Engineer: The target is a bacterial transcription regulator PadR N-terminal domain-containing protein, with this sequence: MQRLTRTTTRTLVAFLEGPGSWRYGYDLMKAADISSGTLYPLLARLTDAGWLESRWEESELPGKPRRQLYRLTATGRVQARHALERAQESWLRPPRPREA

The starting nanobody, numbered sequentially along its chain, is: QVQLVESGGGLVQAGGSLKVSCAASGRTLSYNPMAWFRQAPGKEREFVSGITFAGRAVYADSVKGRFTISRDNTKNTVSLQMDSLKPEDTAVYYCAAPNVGSPGLYRPEDYGYWGQGTQVTVSS

In silico complex, binder last:
Amino acid sequence: MQRLTRTTTRTLVAFLEGPGSWRYGYDLMKAADISSGTLYPLLARLTDAGWLESRWEESELPGKPRRQLYRLTATGRVQARHALERAQESWLRPPRPREA
Amino acid sequence: QVQLVESGGGLVQAGGSLKVSCAASGRTLSYNPMAWFRQAPGKEREFVSGITFAGRAVYADSVKGRFTISRDNTKNTVSLQMDSLKPEDTAVYYCAAPNVGSPGLYRPEDYGYWGQGTQVTVSS
Repeated sequence: MQRLTRTTTRTLVAFLEGPGSWRYGYDLMKAADISSGTLYPLLARLTDAGWLESRWEESELPGKPRRQLYRLTATGRVQARHALERAQESWLRPPRPREA
Repeated sequence: QVQLVESGGGLVQAGGSLKVSCAASGRTLSYNPMAWFRQAPGKEREFVSGITFAGRAVYADSVKGRFTISRDNTKNTVSLQMDSLKPEDTAVYYCAAPNVGSPGLYRPEDYGYWGQGTQVTVSS
């Protein structure tokens, strides 16, 4: 099942618009307009597929939880662009005339 | 947070040419498809042409071979070159973009961002 969902598409675009940038999950939720319950399983799947890499943020104030950061890998950038282009080609095709 | 502004409309004789352009400002639309629609008096807004973020173009049958859509993502612009114009091409031409991740199809309701429109009038 290779069809991009709306939420996957929004997330990939958010990454592509800031290539090479490490992103917090909260920022991605805002950029893609999706909930944490939708976002984090998607980030896990993209990481498992090798499209994302993750790391913990550098040291912050003592006692505060460290947050995870995500970034497209080189492979992920290429694959995300290809998937998005294929989706857009499908979206822009004329609808077939209605058959009586 | 996204603004689309058309320019280049005008009056032209049949057989002539005209180029309309659309500048986007605010949030970048580099990874969005973009489209041109048009609306003649008394008619519904109809799809004219669309272009993927990577530059692949689609055209309505009525304009295929006469119109050419292009985009420049570094300038955040989309243009429509209209050649061999006919009186039936007379309409207000609108630049449009879907919301991020929205399927941008041929229906106007699939698009969340619209310009104000630019009038194109083709006299016989």

Analyst: All structures and binding effects discussed here are predicted by computer, not measured in a laboratory.

Engineer: The first candidate is F53M, in the binder's CDR2. What happens?

Analyst: Predicted affinity rises. Phe53 lies against the target's helical residues Arg81, Leu84, Glu85 and Gln88. Methionine gives up Arg81 but keeps the rest, including a backbone hydrogen bond to Gln88. The binder's Thr52 also trades its hydrogen bond and contact with Glu85 for contact with the target's Leu92. A flexible hydrophobic chain may fit this helix better than a rigid ring. This candidate becomes the baseline.

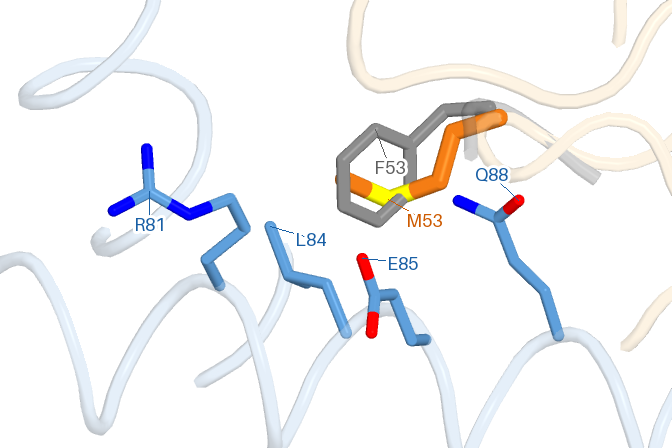
F53M near Arg81, Leu84, Glu85 and Gln88, with the old side chain gray, the new one orange and target residues blue. Only one of the repeated predictions is pictured each time, with dashes for its possible hydrogen bonds; the text counts only contacts that most of the models share.

Engineer: What about G101Q with S102N, in CDR3?

Analyst: The pair is predicted to be neutral. Where glycine only grazes the target, Gln101 reaches its Val13 and Trp91 and hydrogen-bonds to its Gln88. Asn102 stays peripheral, like the serine. However, the binder's Pro33 loses Gln88 and its Val100 loses Val13, so the new contacts may simply displace existing ones. The baseline stands.

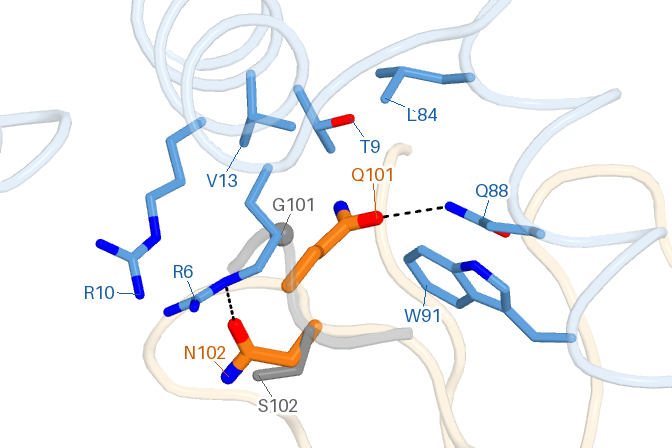
G101Q and S102N, with target residues including Arg6, Val13, Gln88 and Trp91.

Engineer: And Y111R, further along CDR3?

Analyst: Predicted affinity holds steady, and the replacement is not kept. Neither tyrosine nor arginine makes lasting contact with the target, so the added charge has no evident partner there. The binder's Thr52 shifts from the target's Leu92 back to Glu85 and Glu89, without apparent benefit.

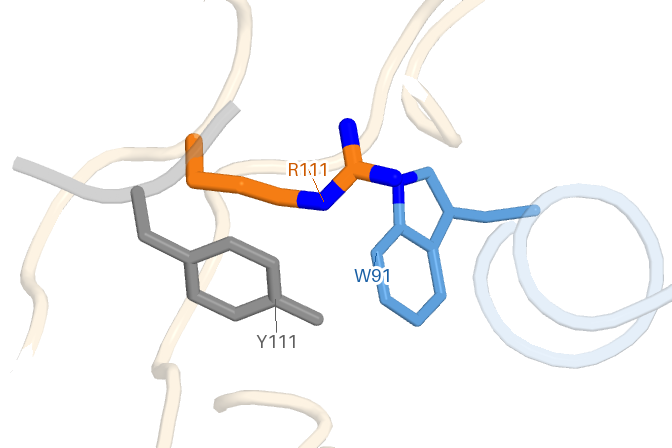
Y111R, shown with the target's Trp91.

Engineer: How does Y106F, also in CDR3, compare?

Analyst: The modelled interaction is about as strong, so tyrosine stays. Tyr106 lies along the target's Arg93, Pro94 and Pro95 loop and hydrogen-bonds to the backbone of Leu92. Phenylalanine, lacking the hydroxyl, loses that bond along with the Pro95 contact, but rests against Leu92, Arg93 and Pro94. The ring's contact seems enough to make the hydrogen bond dispensable.

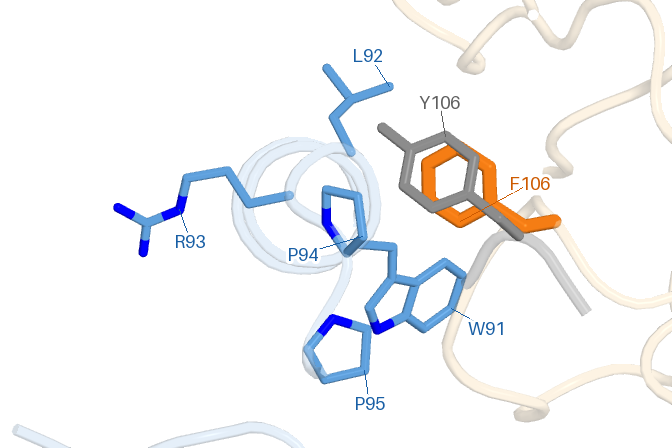
Y106F beside the target's stretch from Trp91 to Pro95.

Engineer: What does T52Y do in CDR2?

Analyst: It brings a large predicted loss and is dropped. Tyrosine touches the same target residues as threonine, Gln88 and Leu92, but its neighbors suffer. The binder's Arg56 no longer lies against Glu89, its Val58 leaves Leu92, and its Tyr106 loses the hydrogen bond to Leu92. A new contact between the binder's Pro103 and the target's Arg6 does not compensate. The ring is probably too bulky for this spot.

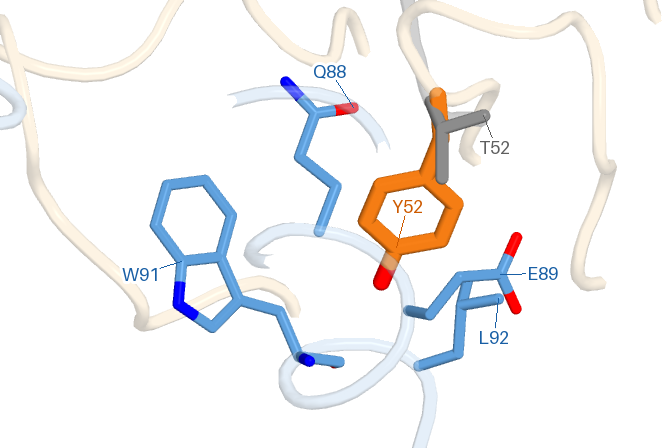
T52Y among the target's Gln88, Glu89, Trp91 and Leu92.

Engineer: What if position 53 takes tyrosine, M53Y?

Analyst: Predicted affinity falls. The backbone hydrogen bond to the target's Gln88 survives, but methionine's close fit against Leu84, Glu85 and Gln88 disappears. The binder's Tyr31 and Asn32 also lose their hold on the target's Glu17. A stiff ring with a polar tip seems unable to settle where methionine does.

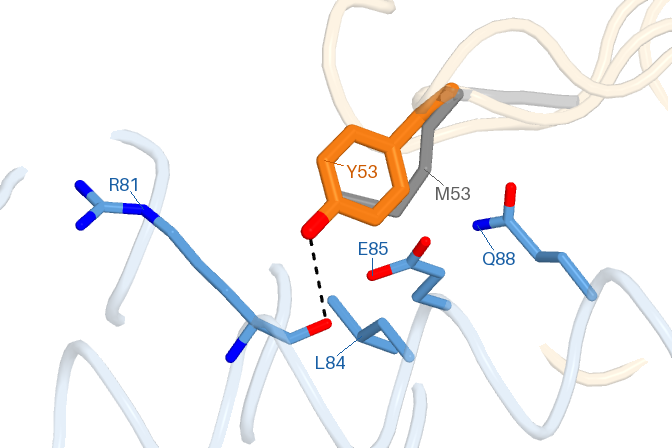
M53Y, with the target's Arg81, Leu84, Glu85 and Gln88.

Engineer: And alanine there, M53A?

Analyst: That is expected to be a weaker binder too. Alanine keeps the backbone hydrogen bond to the target's Gln88, but its methyl group does not cover Leu84, Glu85 and Gln88. No other contact is lost, which suggests that methionine's side chain contributes in its own right. Met53 remains in the baseline.

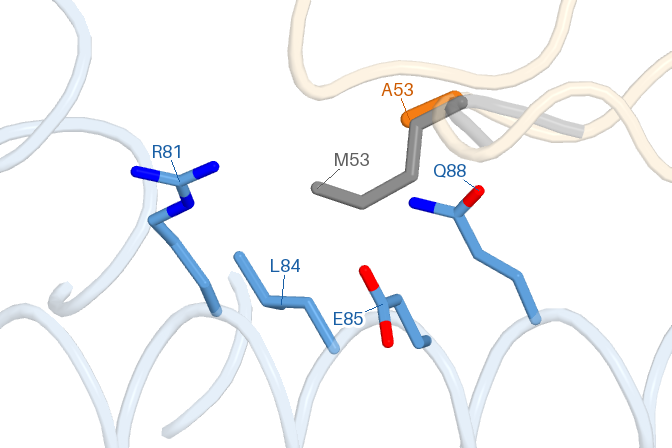
M53A opposite the target's Arg81, Leu84, Glu85 and Gln88.

Engineer: In CDR1, what comes of Y31F?

Analyst: It is predicted to be neutral and is not adopted. Phenylalanine retains tyrosine's contact with the target's Leu16 and the backbone hydrogen bond to Gln88. It gives up the target's Glu17, and the binder's Arg56 sits less closely against Glu89. The hydroxyl appears to add little.

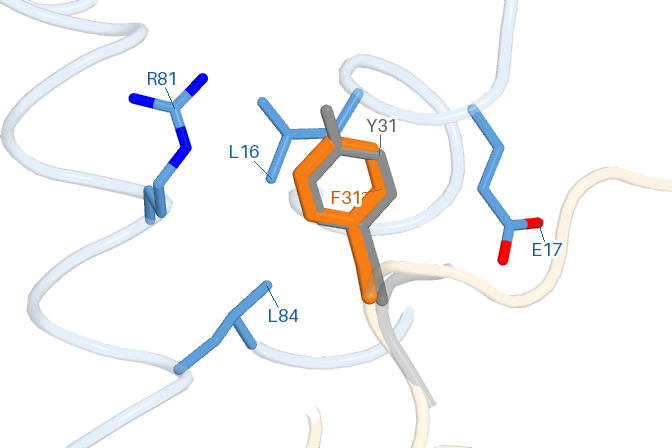
Y31F near the target's Leu16, Glu17, Arg81 and Leu84.

Engineer: How about L29V in CDR1 together with S102P in CDR3?

Analyst: The modelled interaction gets much weaker, and the pair is discarded. In the baseline, Leu29 only brushes the target's Glu17, and Ser102 its Arg6 and Trp91. The candidate cannot be placed reliably on the target, so contacts offer no explanation. Proline could restrict the CDR3 backbone, or valine could alter how CDR1 folds, but neither effect is isolated.

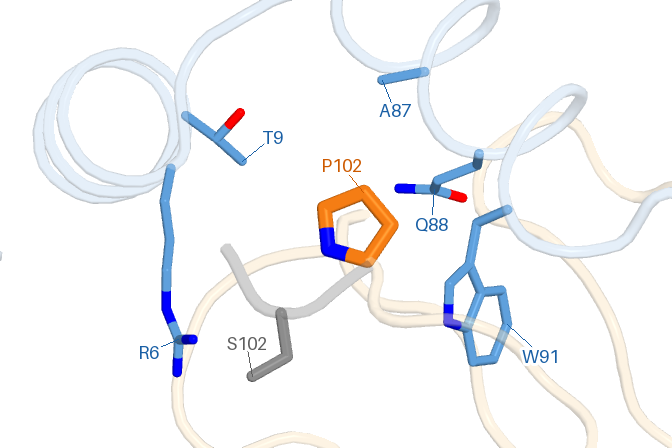
S102P, overlaid on the baseline's pose, with target residues including Arg6, Gln88 and Trp91.

Engineer: What follows from P33Y in CDR1 with L105V in CDR3?

Analyst: A predicted loss, so the baseline is unchanged. Pro33 nestles against the target's Gln88 and Trp91, whereas tyrosine only skims Gln88 and Leu92. Val105 makes firmer contact with Trp91 than leucine does, while the binder's Tyr106 loses its hydrogen bond to Leu92. Losing the compact proline's fit is a plausible cause, though valine may share the responsibility.

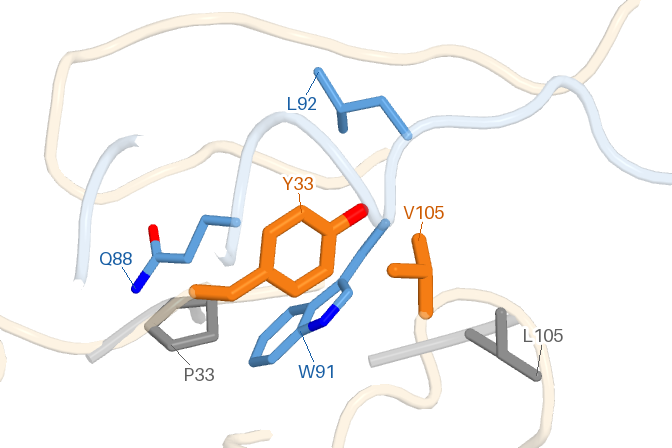
P33Y and L105V around the target's Gln88, Trp91 and Leu92.

Engineer: And Y31G with the CDR2 replacement R56Q?

Analyst: Predicted affinity falls sharply, and both are rejected. No dependable arrangement of the complex emerges. Glycine removes the ring that meets the target's Leu16 and Glu17, and glutamine lacks the positive charge behind Arg56's salt bridge to the target's Glu89. Either could matter, and the pair cannot tell us which matters more.

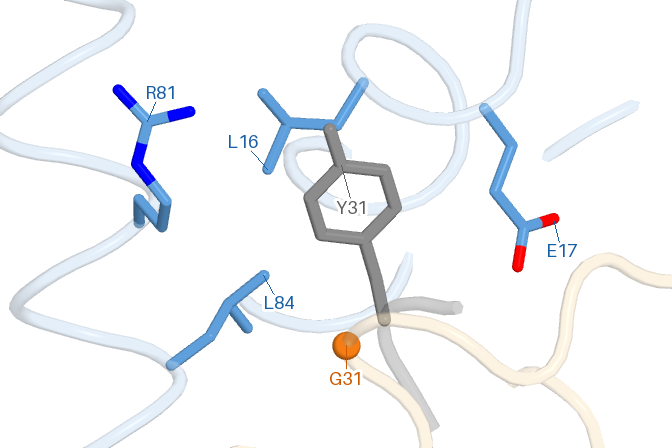
Y31G, superimposed on the baseline's pose, near the target's Leu16, Glu17, Arg81 and Leu84.

Engineer: What about R27F in CDR1 with Y106L?

Analyst: The combination is predicted to be deleterious and is set aside. Arg27 forms a salt bridge with the target's Glu17, while phenylalanine finds no stable partner. The binder's Asn32 also loses its hydrogen bond to Glu17. Leu106 touches the target's Leu92, Arg93 and Pro94, and the binder's Leu105 gains a backbone hydrogen bond with Trp91. Since Leu106 makes the same contacts as the neutral Phe106, the lost charge pair is the likelier cause, though that is unproven.

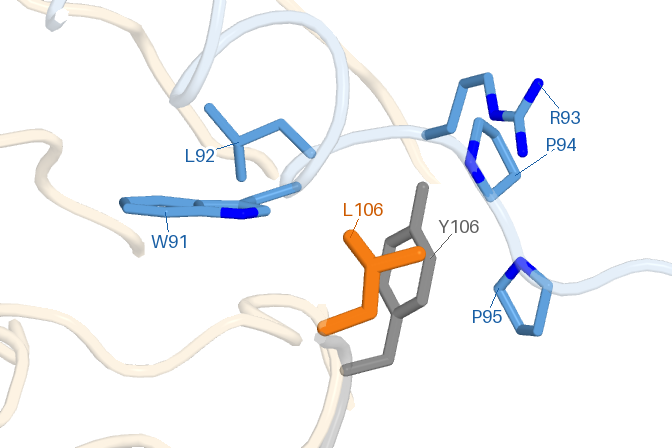
Y106L alongside the target's Trp91, Leu92, Arg93, Pro94 and Pro95.

Engineer: How do A54L in CDR2 and G101L fare together?

Analyst: The candidate is expected to be a weaker binder and is not retained. Leu54 meets only the target's Glu85, as alanine does, putting more hydrophobic bulk beside a charged residue. Leu101 reaches the target's Thr9 and Trp91, but the binder's Pro33 and Val100 again lose Gln88 and Val13. Those losses also occur in the neutral candidate with Gln101, so they do not explain the outcome alone. Leucine's inability to make glutamine's hydrogen bond could matter, as could Leu54.

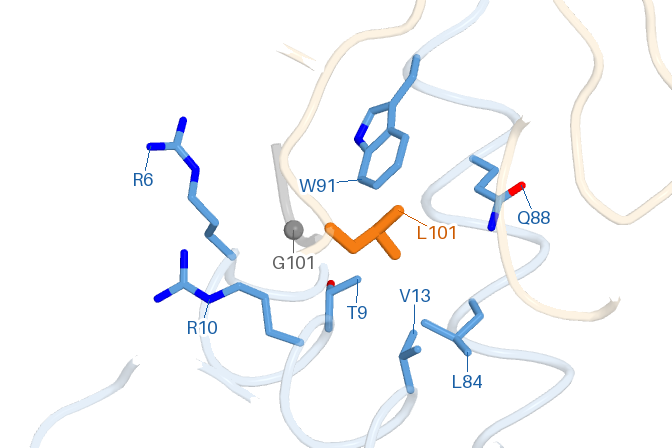
G101L, with target residues including Thr9, Val13, Gln88 and Trp91.

Engineer: What is the result of L29I with L105I?

Analyst: A predicted gain, and both replacements enter the baseline. Leu105 only grazes the target's Trp91, whereas isoleucine sits against both Trp91 and Leu92. Ile29 loses leucine's faint contact with the target's Glu17, and the binder's Asn32 loses its hydrogen bond there. Isoleucine branches closer to the backbone, which may suit the hydrophobic patch facing position 105. Still, Ile29 could be helping through loop shape, so the credit belongs to the pair.

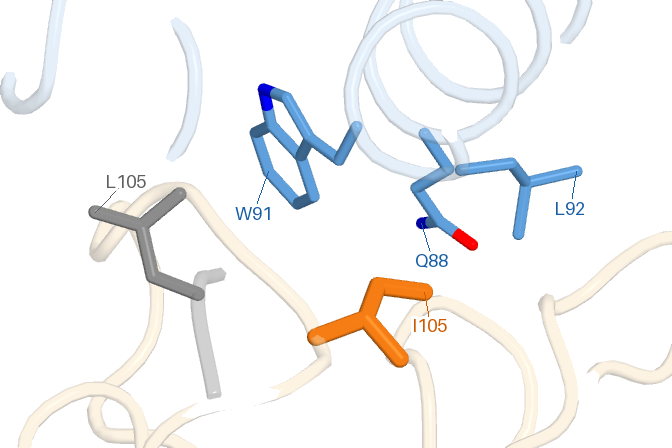
L105I next to the target's Gln88, Trp91 and Leu92.

Engineer: On that baseline, what does Y31L do?

Analyst: Predicted affinity is essentially unchanged, so Tyr31 stays. Leucine keeps the target's Leu16 and the backbone hydrogen bond to Gln88, and exchanges Glu17 for Val13. The binder's Thr28 also loses contact with Glu17. Taken with the phenylalanine result, this suggests that a sizable hydrophobic side chain is sufficient here, aromatic or not.

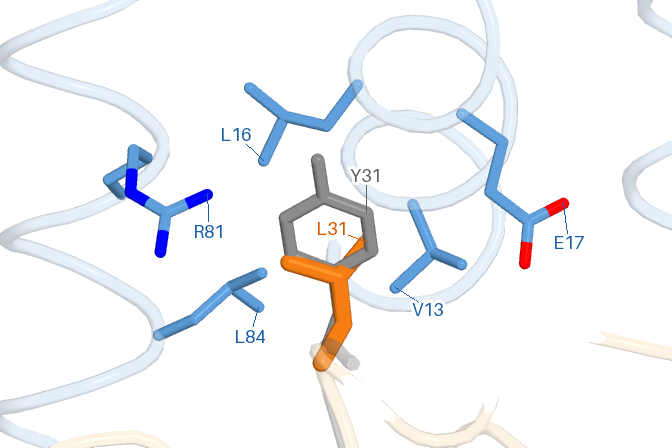
Y31L, with target residues including Val13, Leu16 and Glu17.

Engineer: And A54S?

Analyst: There is no clear predicted gain or loss, and alanine is kept. Serine rests against the target's Glu85 just as alanine does, and its hydroxyl forms no new hydrogen bond to the target. Either small side chain seems acceptable.

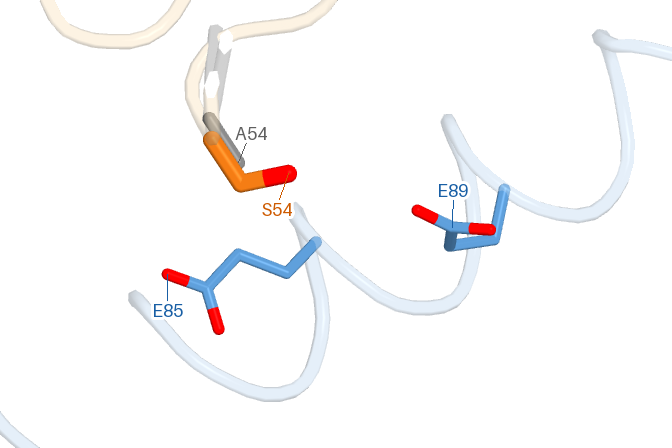
A54S close to the target's Glu85 and Glu89.

Engineer: What about N32H in CDR1 with G104V in CDR3?

Analyst: The modelled interaction gets weaker, and neither is carried forward. His32 gains contact with the target's Val13, where asparagine only brushes Gln88. Val104 loses glycine's light touch on the target's Trp91, and the binder's Tyr106 no longer lies against Leu92. Valine may hinder a loop shape that glycine allows, though histidine's role cannot be separated.

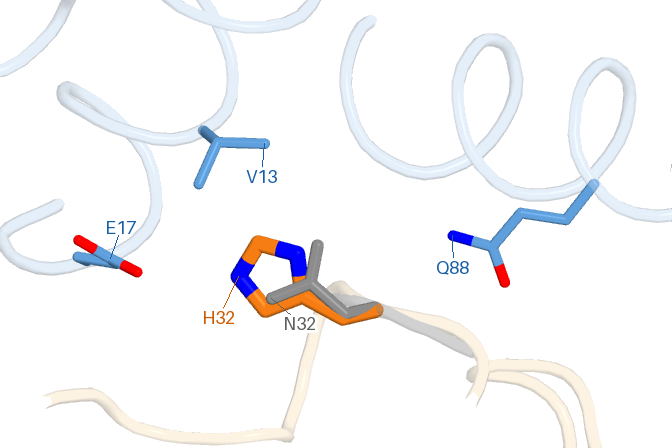
N32H with the target's Val13, Glu17 and Gln88.

Engineer: And G104N by itself?

Analyst: It is predicted to be deleterious. Asparagine adds a hydrogen bond to the backbone of the target's Arg93. The binder's Asn32 also bonds to Glu17 again, and its Ser102 closes on Arg6 and Trp91. But the binder's Pro33 leaves Gln88, its Arg56 loosens against Glu89, and its Val100 loses a backbone hydrogen bond to Arg10. As with valine, a side chain here may reshape CDR3 at the expense of existing contacts. Gly104 stays.

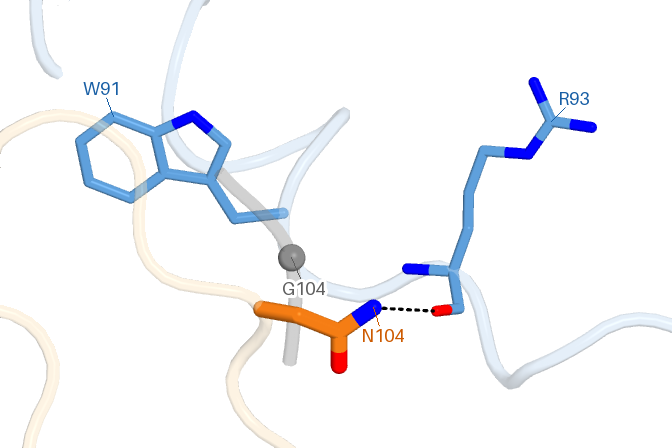
G104N beside the target's Trp91 and Arg93.

Engineer: Which design comes out best overall?

Analyst: The one carrying F53M, L29I and L105I. It shows a large predicted gain over the start, although confidence in its modelled interface is only moderate. Its sequence is: QVQLVESGGGLVQAGGSLKVSCAASGRTISYNPMAWFRQAPGKEREFVSGITMAGRAVYADSVKGRFTISRDNTKNTVSLQMDSLKPEDTAVYYCAAPNVGSPGIYRPEDYGYWGQGTQVTVSS

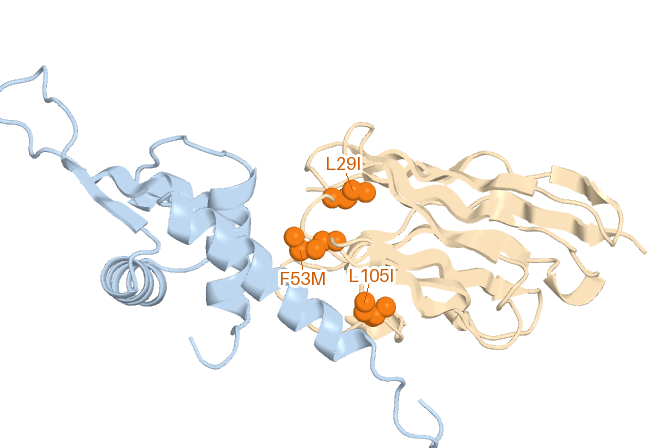
The final complex, with the target pale blue, the binder pale orange and side chains that differ from the start as orange spheres.

Engineer: So what does this target want from a binder?

Analyst: The predictions favor close, mostly hydrophobic contact along the target's helix from Leu84 to Leu92. At binder position 53, flexible methionine does better than phenylalanine, tyrosine or alanine. Compact Pro33 and Thr52 sit against the target's Gln88, which also hydrogen-bonds to the binder's backbone at 31 and 53. Isoleucine at 105, favored together with Ile29, covers the target's Trp91 and Leu92.

Around that core, the predictions favor a sizable hydrophobic residue at binder position 31 against the target's Leu16, tyrosine or phenylalanine at 106 along its Arg93 and Pro94, and a small residue at 54. The binder's Arg27 and Arg56 pair with the target's Glu17 and Glu89 and look worth keeping, though neither is replaced alone.

The predictions argue against a bulky ring at binder position 52 and against replacing Gly104. They also warn against L29V with S102P and Y31G with R56Q. Added contacts at 101 or 104 bring no predicted benefit in these candidates, where they come at the cost of contacts the binder already has.